Shaping an antibody against a KTSC domain

An arginine near the end of the target stands out at this site, where it meets both chains of the antibody. The target is a bacterial KTSC domain-containing protein, possibly one domain of it, and the binder is an antibody Fv. All structures and binding effects here are computed estimates, untested by experiment.

Target: MDYFSGNRLDSAVGDDGMPILRSSAIHRAEYNSGSRTLSIWFVESGGPYDYYGVPDAVYHGLINARSAGTYFNDNIRDRYRSNR

Starting design: VH: QVQLLESGGKLVKPGGSLRLSCAASGFTFSRFDMIWIRQAPGKGLEWISYIEAQGGRTIYADSLMGRFTISRDNAKNSLYLQMNSLRTEDTAVYYCARDARDADDPDNDEDGYQHWGQGTLVTVSS VL: DIVMTQSPLSLPVTPGEPASISCRSSQSLQVPKGIIFLEWYLQKPGQSPQLLIYLGSNRFSGVPDRFSGSGSGTDFTLKISRVEAEDAGVYYCMQDLQSPRTFGGGTKVEIK

Predicted complex (target, then binder):
């Protein structure tokens, strides 16, 4: 273990600048903190599905989850209204 | 015509348990999300629990999570509320309600709790 | 939780006169494209609640056109253009944006 590397990568982002999600079910997520709108693109059904009134902490939970799909089902799905 | 009929409300002692039922008819029960809402005597309405049409997702008001369990039996067209560790502040009329969202009609743009039962009274008292 | 605040608590009204009920939310119920996740319910004496208005301003089927909902952001109003005796009861607003759904404290409309 190299404790002396000193470099810490704060977050993983893809080539498009978006957070890398740990999920086979969710391809992409975007969050507008001003409108509190979380937009999700699902692998199978596409998107975006917009979820309204979503707190910043819930968005950060999604992008940092071990499984974004499980996090979505437990913390977002059916808890916040959506456009679809 | 859509009908919802709650039953099982009665007088119970604090710490007791009670199971409420809501019998549904006049619509395809398995297509609709269902809600429990309660009203203490002389007080306002309180949303307490939600269950998805197929029973896979449940949500509870934070203050009631752990004591109450919502469930449904789509083969019997019935919604249930299991209430444990009852307290005097749980005294209320309990309503079941049907959400507007139809699982088989995703283009339906209506909203709200369009149908309510008549309610069943739960009294928690020594 | 989103706190819903109604005023007035009690509203005596002469038949044929207008009535106006205010509802305020602790955070915006209006989302992009102007969608408003607010509902109004009426509970007549001895009855279950019934839906009047959904999505801020849409009348539910069978609701008379003397009822109208309006507002934006955090401030909402239910108006009854000419109150009738059958309109007596307690009116509740509810936010339908997020769980837990929350109701206002109610406004009792009484016919004088």
């Amino acid at each position: 273990m190299d404790y002396f590397s000193g470099n810490r990568l704060d977050s993983a982002v893809g080539d498009d600048g978006m957070p890398i999600l740990r999920s086979s079910a969710i391809h992409r997520a975007e969050y507008n903190s001003g409108s509190r709108t979380l937009s999700i693109w699902f692998v199978e059904s596409g998107g975006p599905y917009d979820y309204y009134g979503v707190p910043d902490a819930v968005y950060h939970g999604l992008i940092n989850a071990r499984s974004a799909g499980t996090y979505f089902n437990d913390n977002i799905r059916d808890r916040y209204r959506s456009n679809r | 015509q859509v009908q919802l009929l709650e039953s099982g409300g009665k007088l119970v002692k604090p710490g007791g348990s009670l199971r409420l039922s809501c019998a549904a008819s006049g619509f395809t029960f398995s297509r609709f999300d269902m809600i429990w809402i309660r009203q203490a005597p002389g007080k306002g309405l309180e949303w307490i629990s939600y269950i998805e049409a197929q029973g896979g997702r449940t949500i509870y008001a934070d203050s009631l999570m752990g004591r109450f369990t919502i469930s449904r039996d789509n083969a019997k067209n019935s919604l249930y509320l299991q209430m444990n560790s009852l307290r005097t502040e749980d005294t209320a009329v309990y309503y079941c309600a049907r959400d507007a969202r139809d699982a088989d009609d995703p283009d339906n743009d209506e909203d709200g709790y369009q149908h309510w039962g008549q309610g069943t009274l739960v009294t928690v008292s020594s | 939780d989103i706190v819903m605040t109604q005023s007035p608590l009690s509203l005596p009204v002469t038949p044929g006169e207008p009535a106006s009920i205010s509802c305020r939310s602790s955070q915006s119920l209006q989302v992009p494209k102007g969608i408003i996740f607010l509902e109004w319910y009426l509970q007549k004496p001895g009855q279950s609640p019934q839906l009047l208005i959904y999505l801020g301003s849409n009348r539910f089927s069978g609701v008379p056109d003397r009822f109208s909902g309006s507002g934006s952001g955090t401030d909402f109003t239910l108006k009854i253009s000419r109150v009738e005796a059958e309109d007596a009861g307690v009116y509740y607003c509810m936010q339908d944006l997020q769980s837990p759904r929350t109701f206002g404290g109610g406004t009792k409309v009484e016919i004088k």

Numbering is sequential along each chain. Binder residues are marked heavy-chain or light-chain, and unmarked residues belong to the target. That arginine is R81, at the end of a loop stretch running R77, D78, R79, Y80. Heavy-chain CDR-H2 meets the start of this stretch, light-chain CDR-L3 runs along the rest, and CDR-L1 rests on the strand residue Y52. Each variant is built on the incumbent, the best design so far, and compared with it.

Problem. Heavy-chain D111, in CDR-H3, forms a salt bridge with R81. How does D111E alter the interaction?

Solution. The predicted interaction is diminished, and the incumbent stays. The variant has no reliable pose to inspect. Since the charge is unchanged, glutamate's extra methylene probably places it badly.

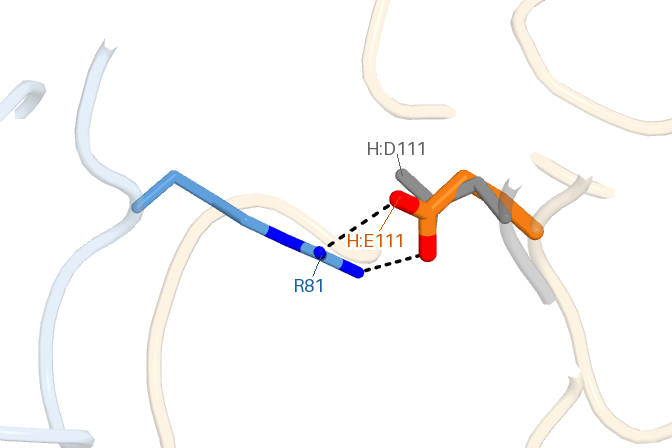
Heavy-chain D111E beside R81, with the old side chain gray, the new one orange and target residues blue. Only one of the repeated predictions is pictured each time, with dashes for its possible hydrogen bonds; some don't hold up in repeat predictions, and the text doesn't count them.

Problem. Heavy-chain R57 bonds to the N73 backbone and pairs with D74, but lies near the positive R79. Heavy-chain E110 has no steady contact, and light-chain Q27 only grazes R36. Is heavy-chain R57K + E110I + light-chain Q27W a tighter or a looser binder?

Solution. Tighter, by prediction, and it becomes the incumbent. The lysine gives up the salt bridge, bonds to the N73 and D74 backbones and lies against R77 and D78. The tryptophan rests on R36, while the isoleucine makes no lasting contact. An indole offers a broad face to an arginine, which may help, but the edits share the credit.

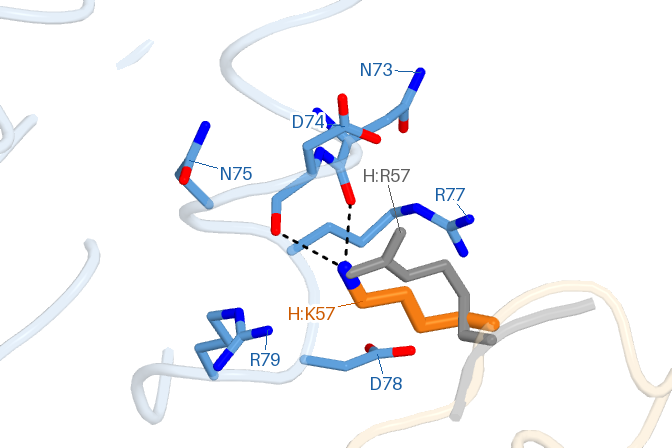
Heavy-chain R57K with N73, D74, R77, D78 and R79.

Problem. Heavy-chain D111 and light-chain D96 both pair with R81, and light-chain F37 lies against R81 and Y52. Is heavy-chain D111R + light-chain F37D + D96R a gain-of-binding variant?

Solution. No, it is predicted to lose binding. The new aspartate pairs with R81 but leaves Y52. The heavy-chain arginine puts like charge beside R81, and the light-chain arginine finds no steady partner. Fresh contacts from light-chain I35 and Q98 apparently cannot repay the loss of the original acids and the ring.

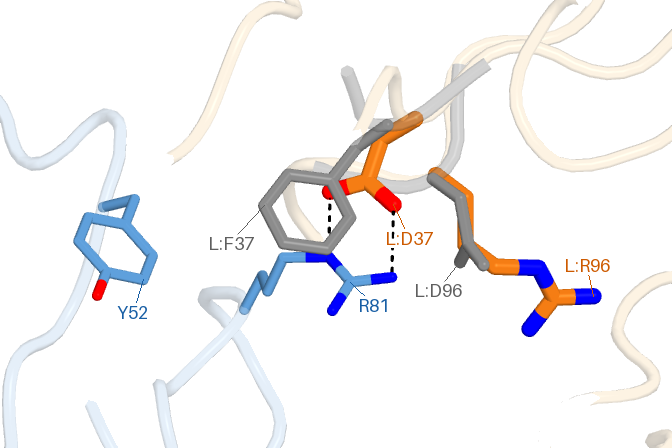
Light-chain F37D + D96R with Y52 and R81.

Problem. Light-chain N58, in CDR-L2, has no steady contact. Light-chain S99 touches R79 and bonds to it backbone to backbone. What is the binding outcome of light-chain N58K + S99T?

Solution. Improved binding is predicted, and both edits are carried forward. Threonine keeps the serine's contacts, the lysine stays clear of the target, and light-chain Q98 gains a hydrogen bond to the G53 backbone. Branched threonine may steady CDR-L3, though its effect cannot be separated from the lysine's.

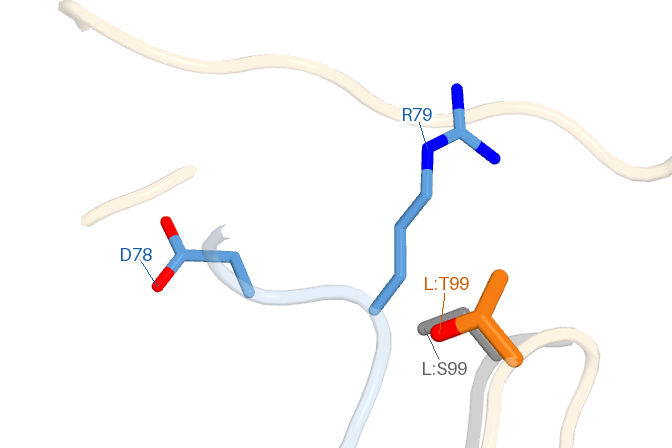
Light-chain S99T with D78 and R79.

Problem. Heavy-chain G56 just brushes R77, and light-chain T99 holds the backbone of R79. What does heavy-chain G56W + light-chain T99D do to the interaction?

Solution. The modelled interaction is greatly diminished, with no dependable pose. Tryptophan may crowd a turn suited to glycine, or aspartate may be repelled by D78. Either could suffice.

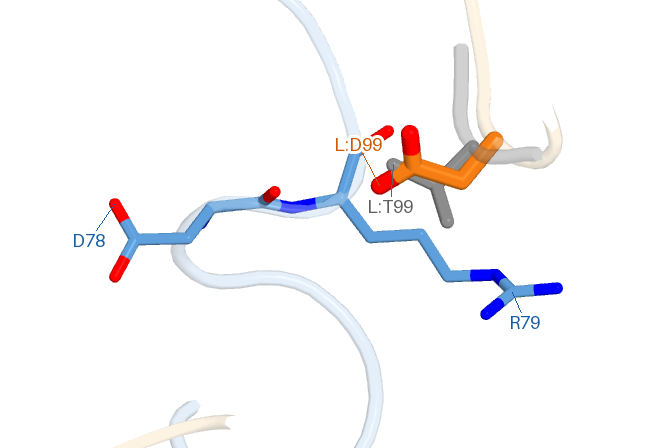
Light-chain T99D with D78 and R79.

Problem. Heavy-chain E52 pairs with R77, heavy-chain K57 bonds to the N73 backbone and touches R77 and D78, and light-chain W27 covers R36 and P55. Does heavy-chain E52D + K57R + light-chain W27Q bind more tightly or more loosely?

Solution. Far more loosely, the prediction says. The shorter acid loses R77 yet remains near the negative D78, and the glutamine makes no steady contact. The arginine pairs with D78 but sits near the positive R77. Hydrogen bonds from heavy-chain Y50 to D78 and light-chain Q98 to G53 also disappear. Losses on both flanks probably add up.

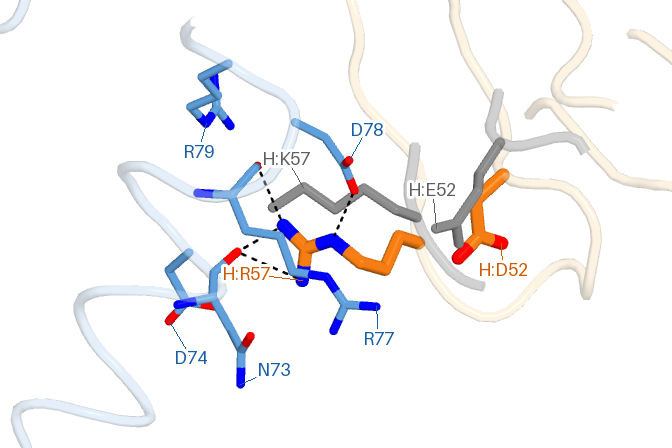
Heavy-chain K57R + E52D with N73, D74, R77, D78 and R79.

Problem. Light-chain L97, in CDR-L3, nestles against Y52 and G53 while its backbone bonds to that of R81. Does L97R gain binding?

Solution. No, it suffers a large predicted loss and finds no convincing pose. A long, charged side chain probably fits poorly in leucine's space, particularly near R36 and R81.

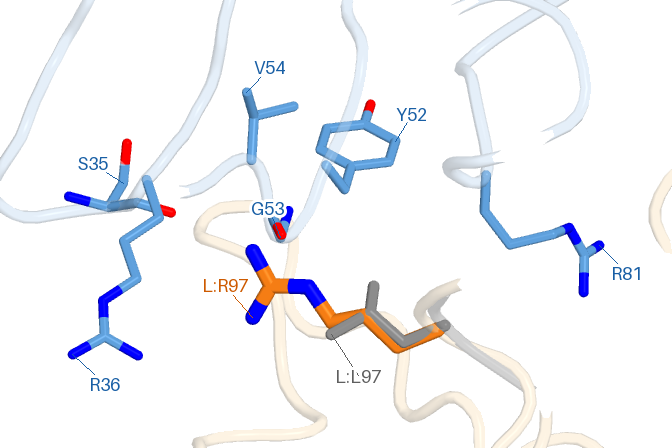
Light-chain L97R laid onto the earlier design's pose, with R36, Y52, G53 and R81.

Problem. Heavy-chain E52 pairs with R77, and light-chain L97 packs against Y52 and G53. How would you characterise heavy-chain E52D + light-chain L97Y?

Solution. Predicted binding is severely impaired, and the pose is uncertain. The acid may be too short and the ring too large, but this pairing cannot apportion the blame.

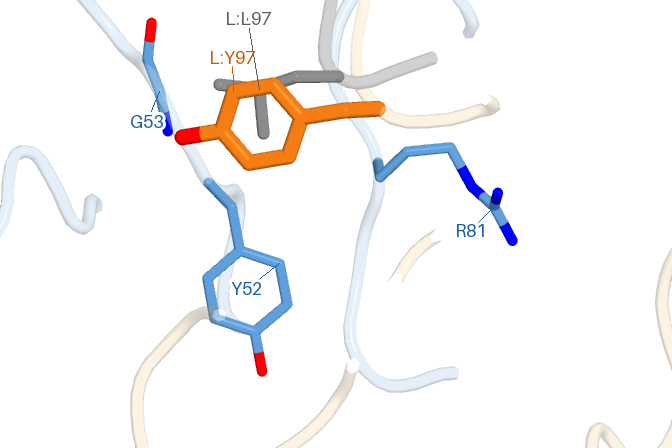
Light-chain L97Y with Y52, G53 and R81.

Problem. Light-chain T99 lies against R79, backbone bonded to backbone. How does T99E change the interaction?

Solution. It is predicted to be greatly diminished. Glutamate keeps those contacts and forms no salt bridge with R79, while light-chain Q98 loses its bond to G53. The contacts explain little of so large a drop. An acid near D78 may be unwelcome, which would also fit the variant carrying light-chain T99D.

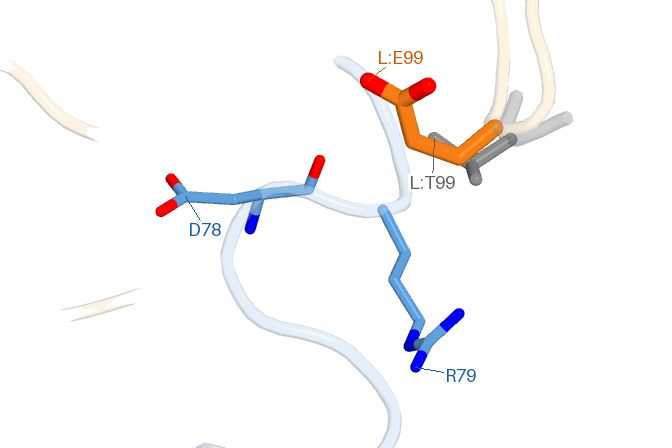
Light-chain T99E with D78 and R79.

Problem. Light-chain Q98 bonds to the G53 backbone and leans on Y80. Is Q98R tighter or looser than the incumbent?

Solution. It is computed to be tighter and becomes the incumbent. Arginine touches the same partners, so the contacts alone do not explain the gain. Its guanidinium is a good donor to backbone carbonyls and can interact with aromatic rings, so it may do the same job better.

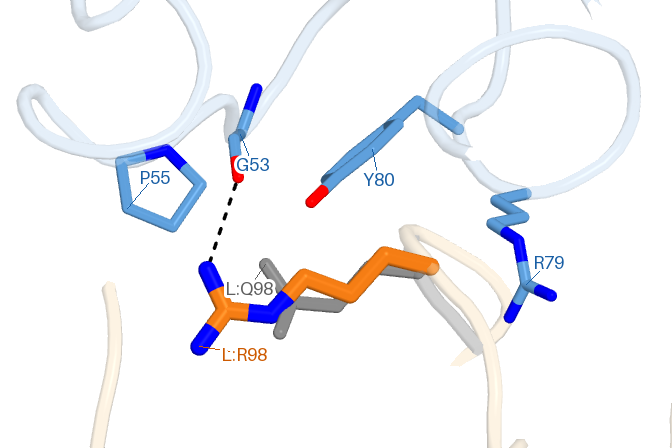
Light-chain Q98R with G53, P55, R79 and Y80.

Problem. Heavy-chain K57 reaches the N73 backbone past R77 and D78, and light-chain W27 now spans R36, G53 and P55. Should heavy-chain K57Y + light-chain W27Q count as a gain of binding?

Solution. No, it loses heavily in the prediction, and no pose can be trusted. Tyrosine lacks lysine's flexibility and charge, and glutamine offers less surface than tryptophan. Both may matter.

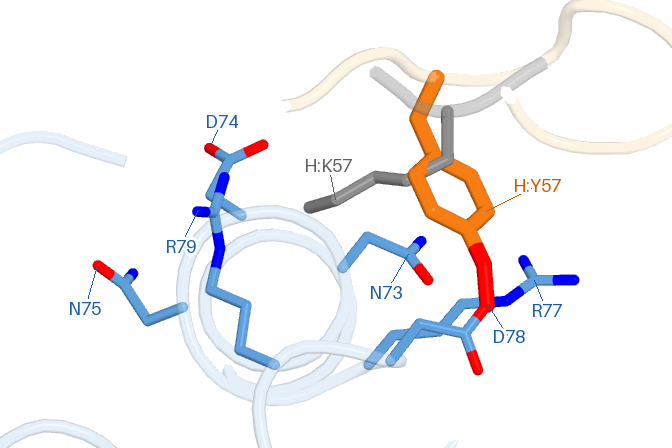
Heavy-chain K57Y with N73, D74, R77, D78 and R79.

Problem. Light-chain L97 sits against Y52 and G53, its backbone tied to R81. What outcome follows from L97W?

Solution. Strongly impaired binding is predicted, without a credible pose. Tryptophan is hydrophobic, so charge cannot explain every loss at this position. Arginine, tyrosine and tryptophan are all larger than leucine, which suggests a tight space.

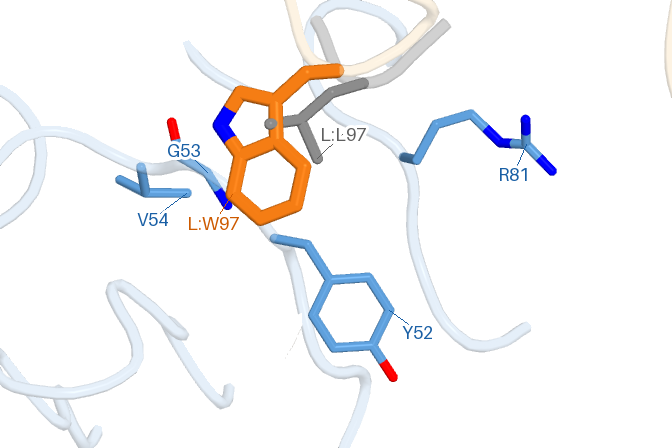
Light-chain L97W laid onto the earlier design's pose, with Y52, G53, V54 and R81.

Problem. Heavy-chain E52 pairs with R77, light-chain T99 holds R79, and light-chain R101 sits near the like-charged R81. How does heavy-chain E52D + light-chain T99I + R101M affect the interaction?

Solution. The computed interaction is much diminished. Here the aspartate keeps the salt bridge, isoleucine keeps the R79 contacts, and methionine removes the apparent repulsion, so the contacts leave the result unexplained. The lost hydroxyl or arginine might have supported the antibody's own loop.

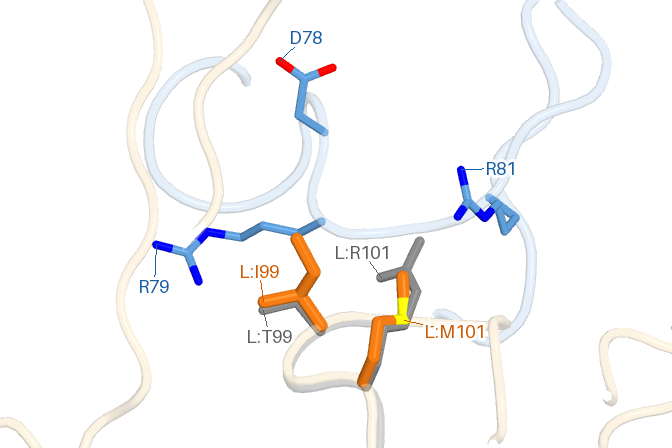
Light-chain T99I + R101M with D78, R79 and R81.

Problem. Heavy-chain I59 packs against D78 and R79, and light-chain D96 holds R81 by a salt bridge and a backbone hydrogen bond. Is heavy-chain I59R + light-chain D96E tighter or looser?

Solution. Much looser, as modelled. The arginine leaves R79 and bonds to the backbones of N73, D74 and R77, and light-chain T99 gains a bond to the D78 backbone. The glutamate, however, hardly reaches R81. The new hydrogen bonds seem a poor exchange for the lost packing and ion pair.

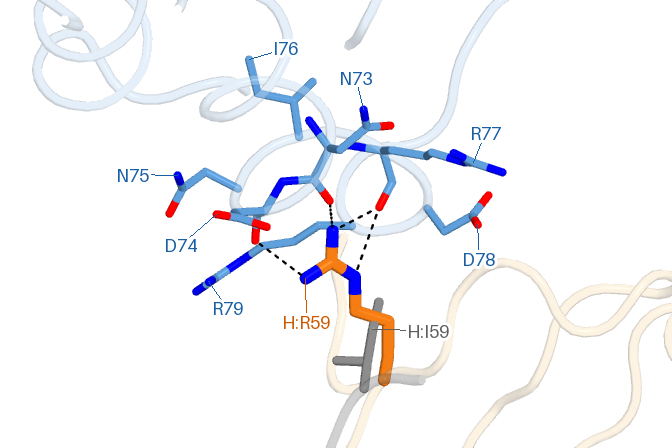
Heavy-chain I59R with N73, D74, R77, D78 and R79.

Problem. Heavy-chain D111 pairs with R81, and light-chain F37 touches both R81 and Y52. Is heavy-chain D111T + light-chain F37R a gain of binding?

Solution. No, a large loss is expected. Threonine makes no steady contact, the arginine leaves Y52 and presses against R81, and light-chain P32 loses touch with S35. Removing an acid while adding a positive charge probably makes the pocket hostile to R81.

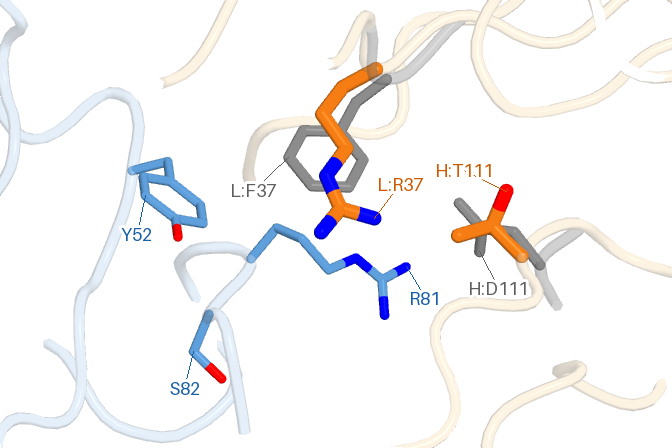
Light-chain F37R + heavy-chain D111T with Y52, R81 and S82.

Problem. In CDR-L1, light-chain W27 covers R36, G53 and P55, and light-chain F37 lies against Y52 and R81. How does binding fare with light-chain W27Q + F37K?

Solution. It is predicted to be badly impaired, with no reliable pose. Losing both aromatic faces and placing a lysine near R81 are plausible causes.

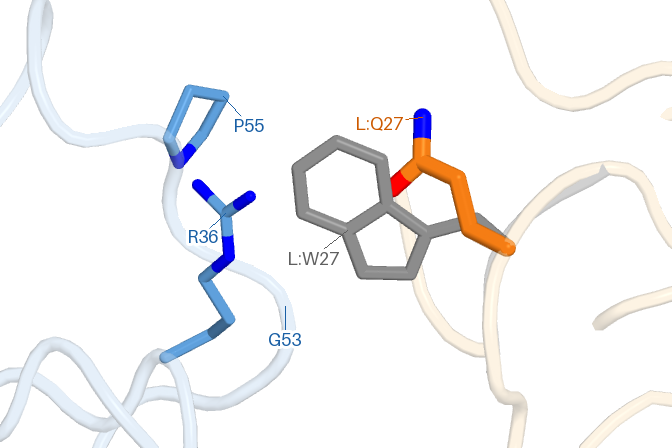
Light-chain W27Q laid onto the earlier design's pose, with R36, G53 and P55.

Problem. Light-chain W27 spans R36, G53 and P55, light-chain V31 touches Y52, and light-chain F37 meets Y52 and R81. How does light-chain W27L + V31I + F37Q alter the interaction?

Solution. The predicted interaction is greatly diminished. Leucine keeps only R36, isoleucine stays on Y52, and glutamine bonds to R81 but abandons Y52. Light-chain P32 also leaves S35. Smaller side chains apparently cannot replace the rings' coverage.

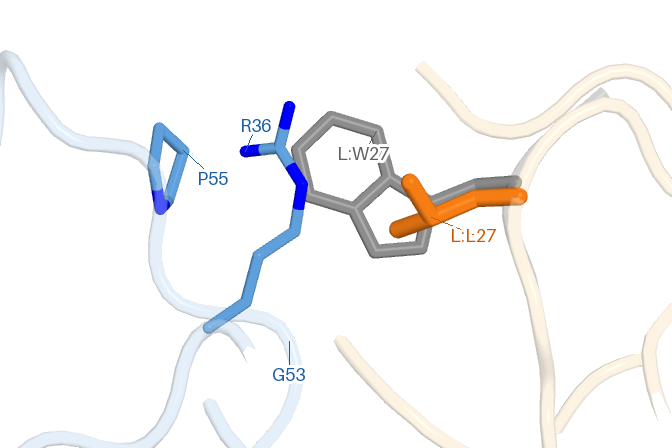
Light-chain W27L with R36, G53 and P55.

The best design overall carries heavy-chain R57K + E110I and light-chain Q27W + N58K + Q98R + S99T. It is predicted to bind far better than the start, with a confidently modelled interface.

Final design: VH: QVQLLESGGKLVKPGGSLRLSCAASGFTFSRFDMIWIRQAPGKGLEWISYIEAQGGKTIYADSLMGRFTISRDNAKNSLYLQMNSLRTEDTAVYYCARDARDADDPDNDIDGYQHWGQGTLVTVSS VL: DIVMTQSPLSLPVTPGEPASISCRSSWSLQVPKGIIFLEWYLQKPGQSPQLLIYLGSKRFSGVPDRFSGSGSGTDFTLKISRVEAEDAGVYYCMQDLRTPRTFGGGTKVEIK

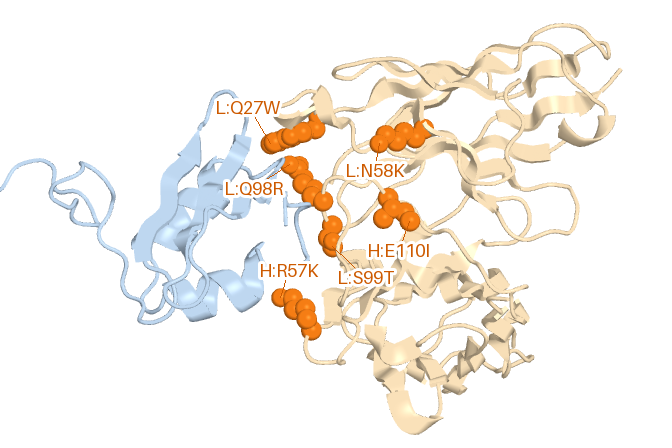
The final complex, with the target pale blue, the binder pale orange and side chains that differ from the start as orange spheres.

What, then, does this target want? Around R81, the predictions favor short acids at heavy-chain 111 and light-chain 96, with phenylalanine at light-chain 37 also touching Y52. Along CDR-L3, where backbone bonds hold R79 and R81, they favor leucine at light-chain 97, arginine at 98 and threonine at 99. On the flanks they favor tryptophan at light-chain 27 over R36 and P55, glutamate at heavy-chain 52 reaching R77, and lysine and isoleucine at heavy-chain 57 and 59 beside D78.

Single edits give the firmest evidence, supporting arginine at light-chain 98 and arguing against a longer acid at heavy-chain 111, bulk at light-chain 97 and glutamate at light-chain 99. The other preferences rest on combined edits, where the predictions also disfavor adding positive charge beside R81 and giving up the aromatic rings of CDR-L1.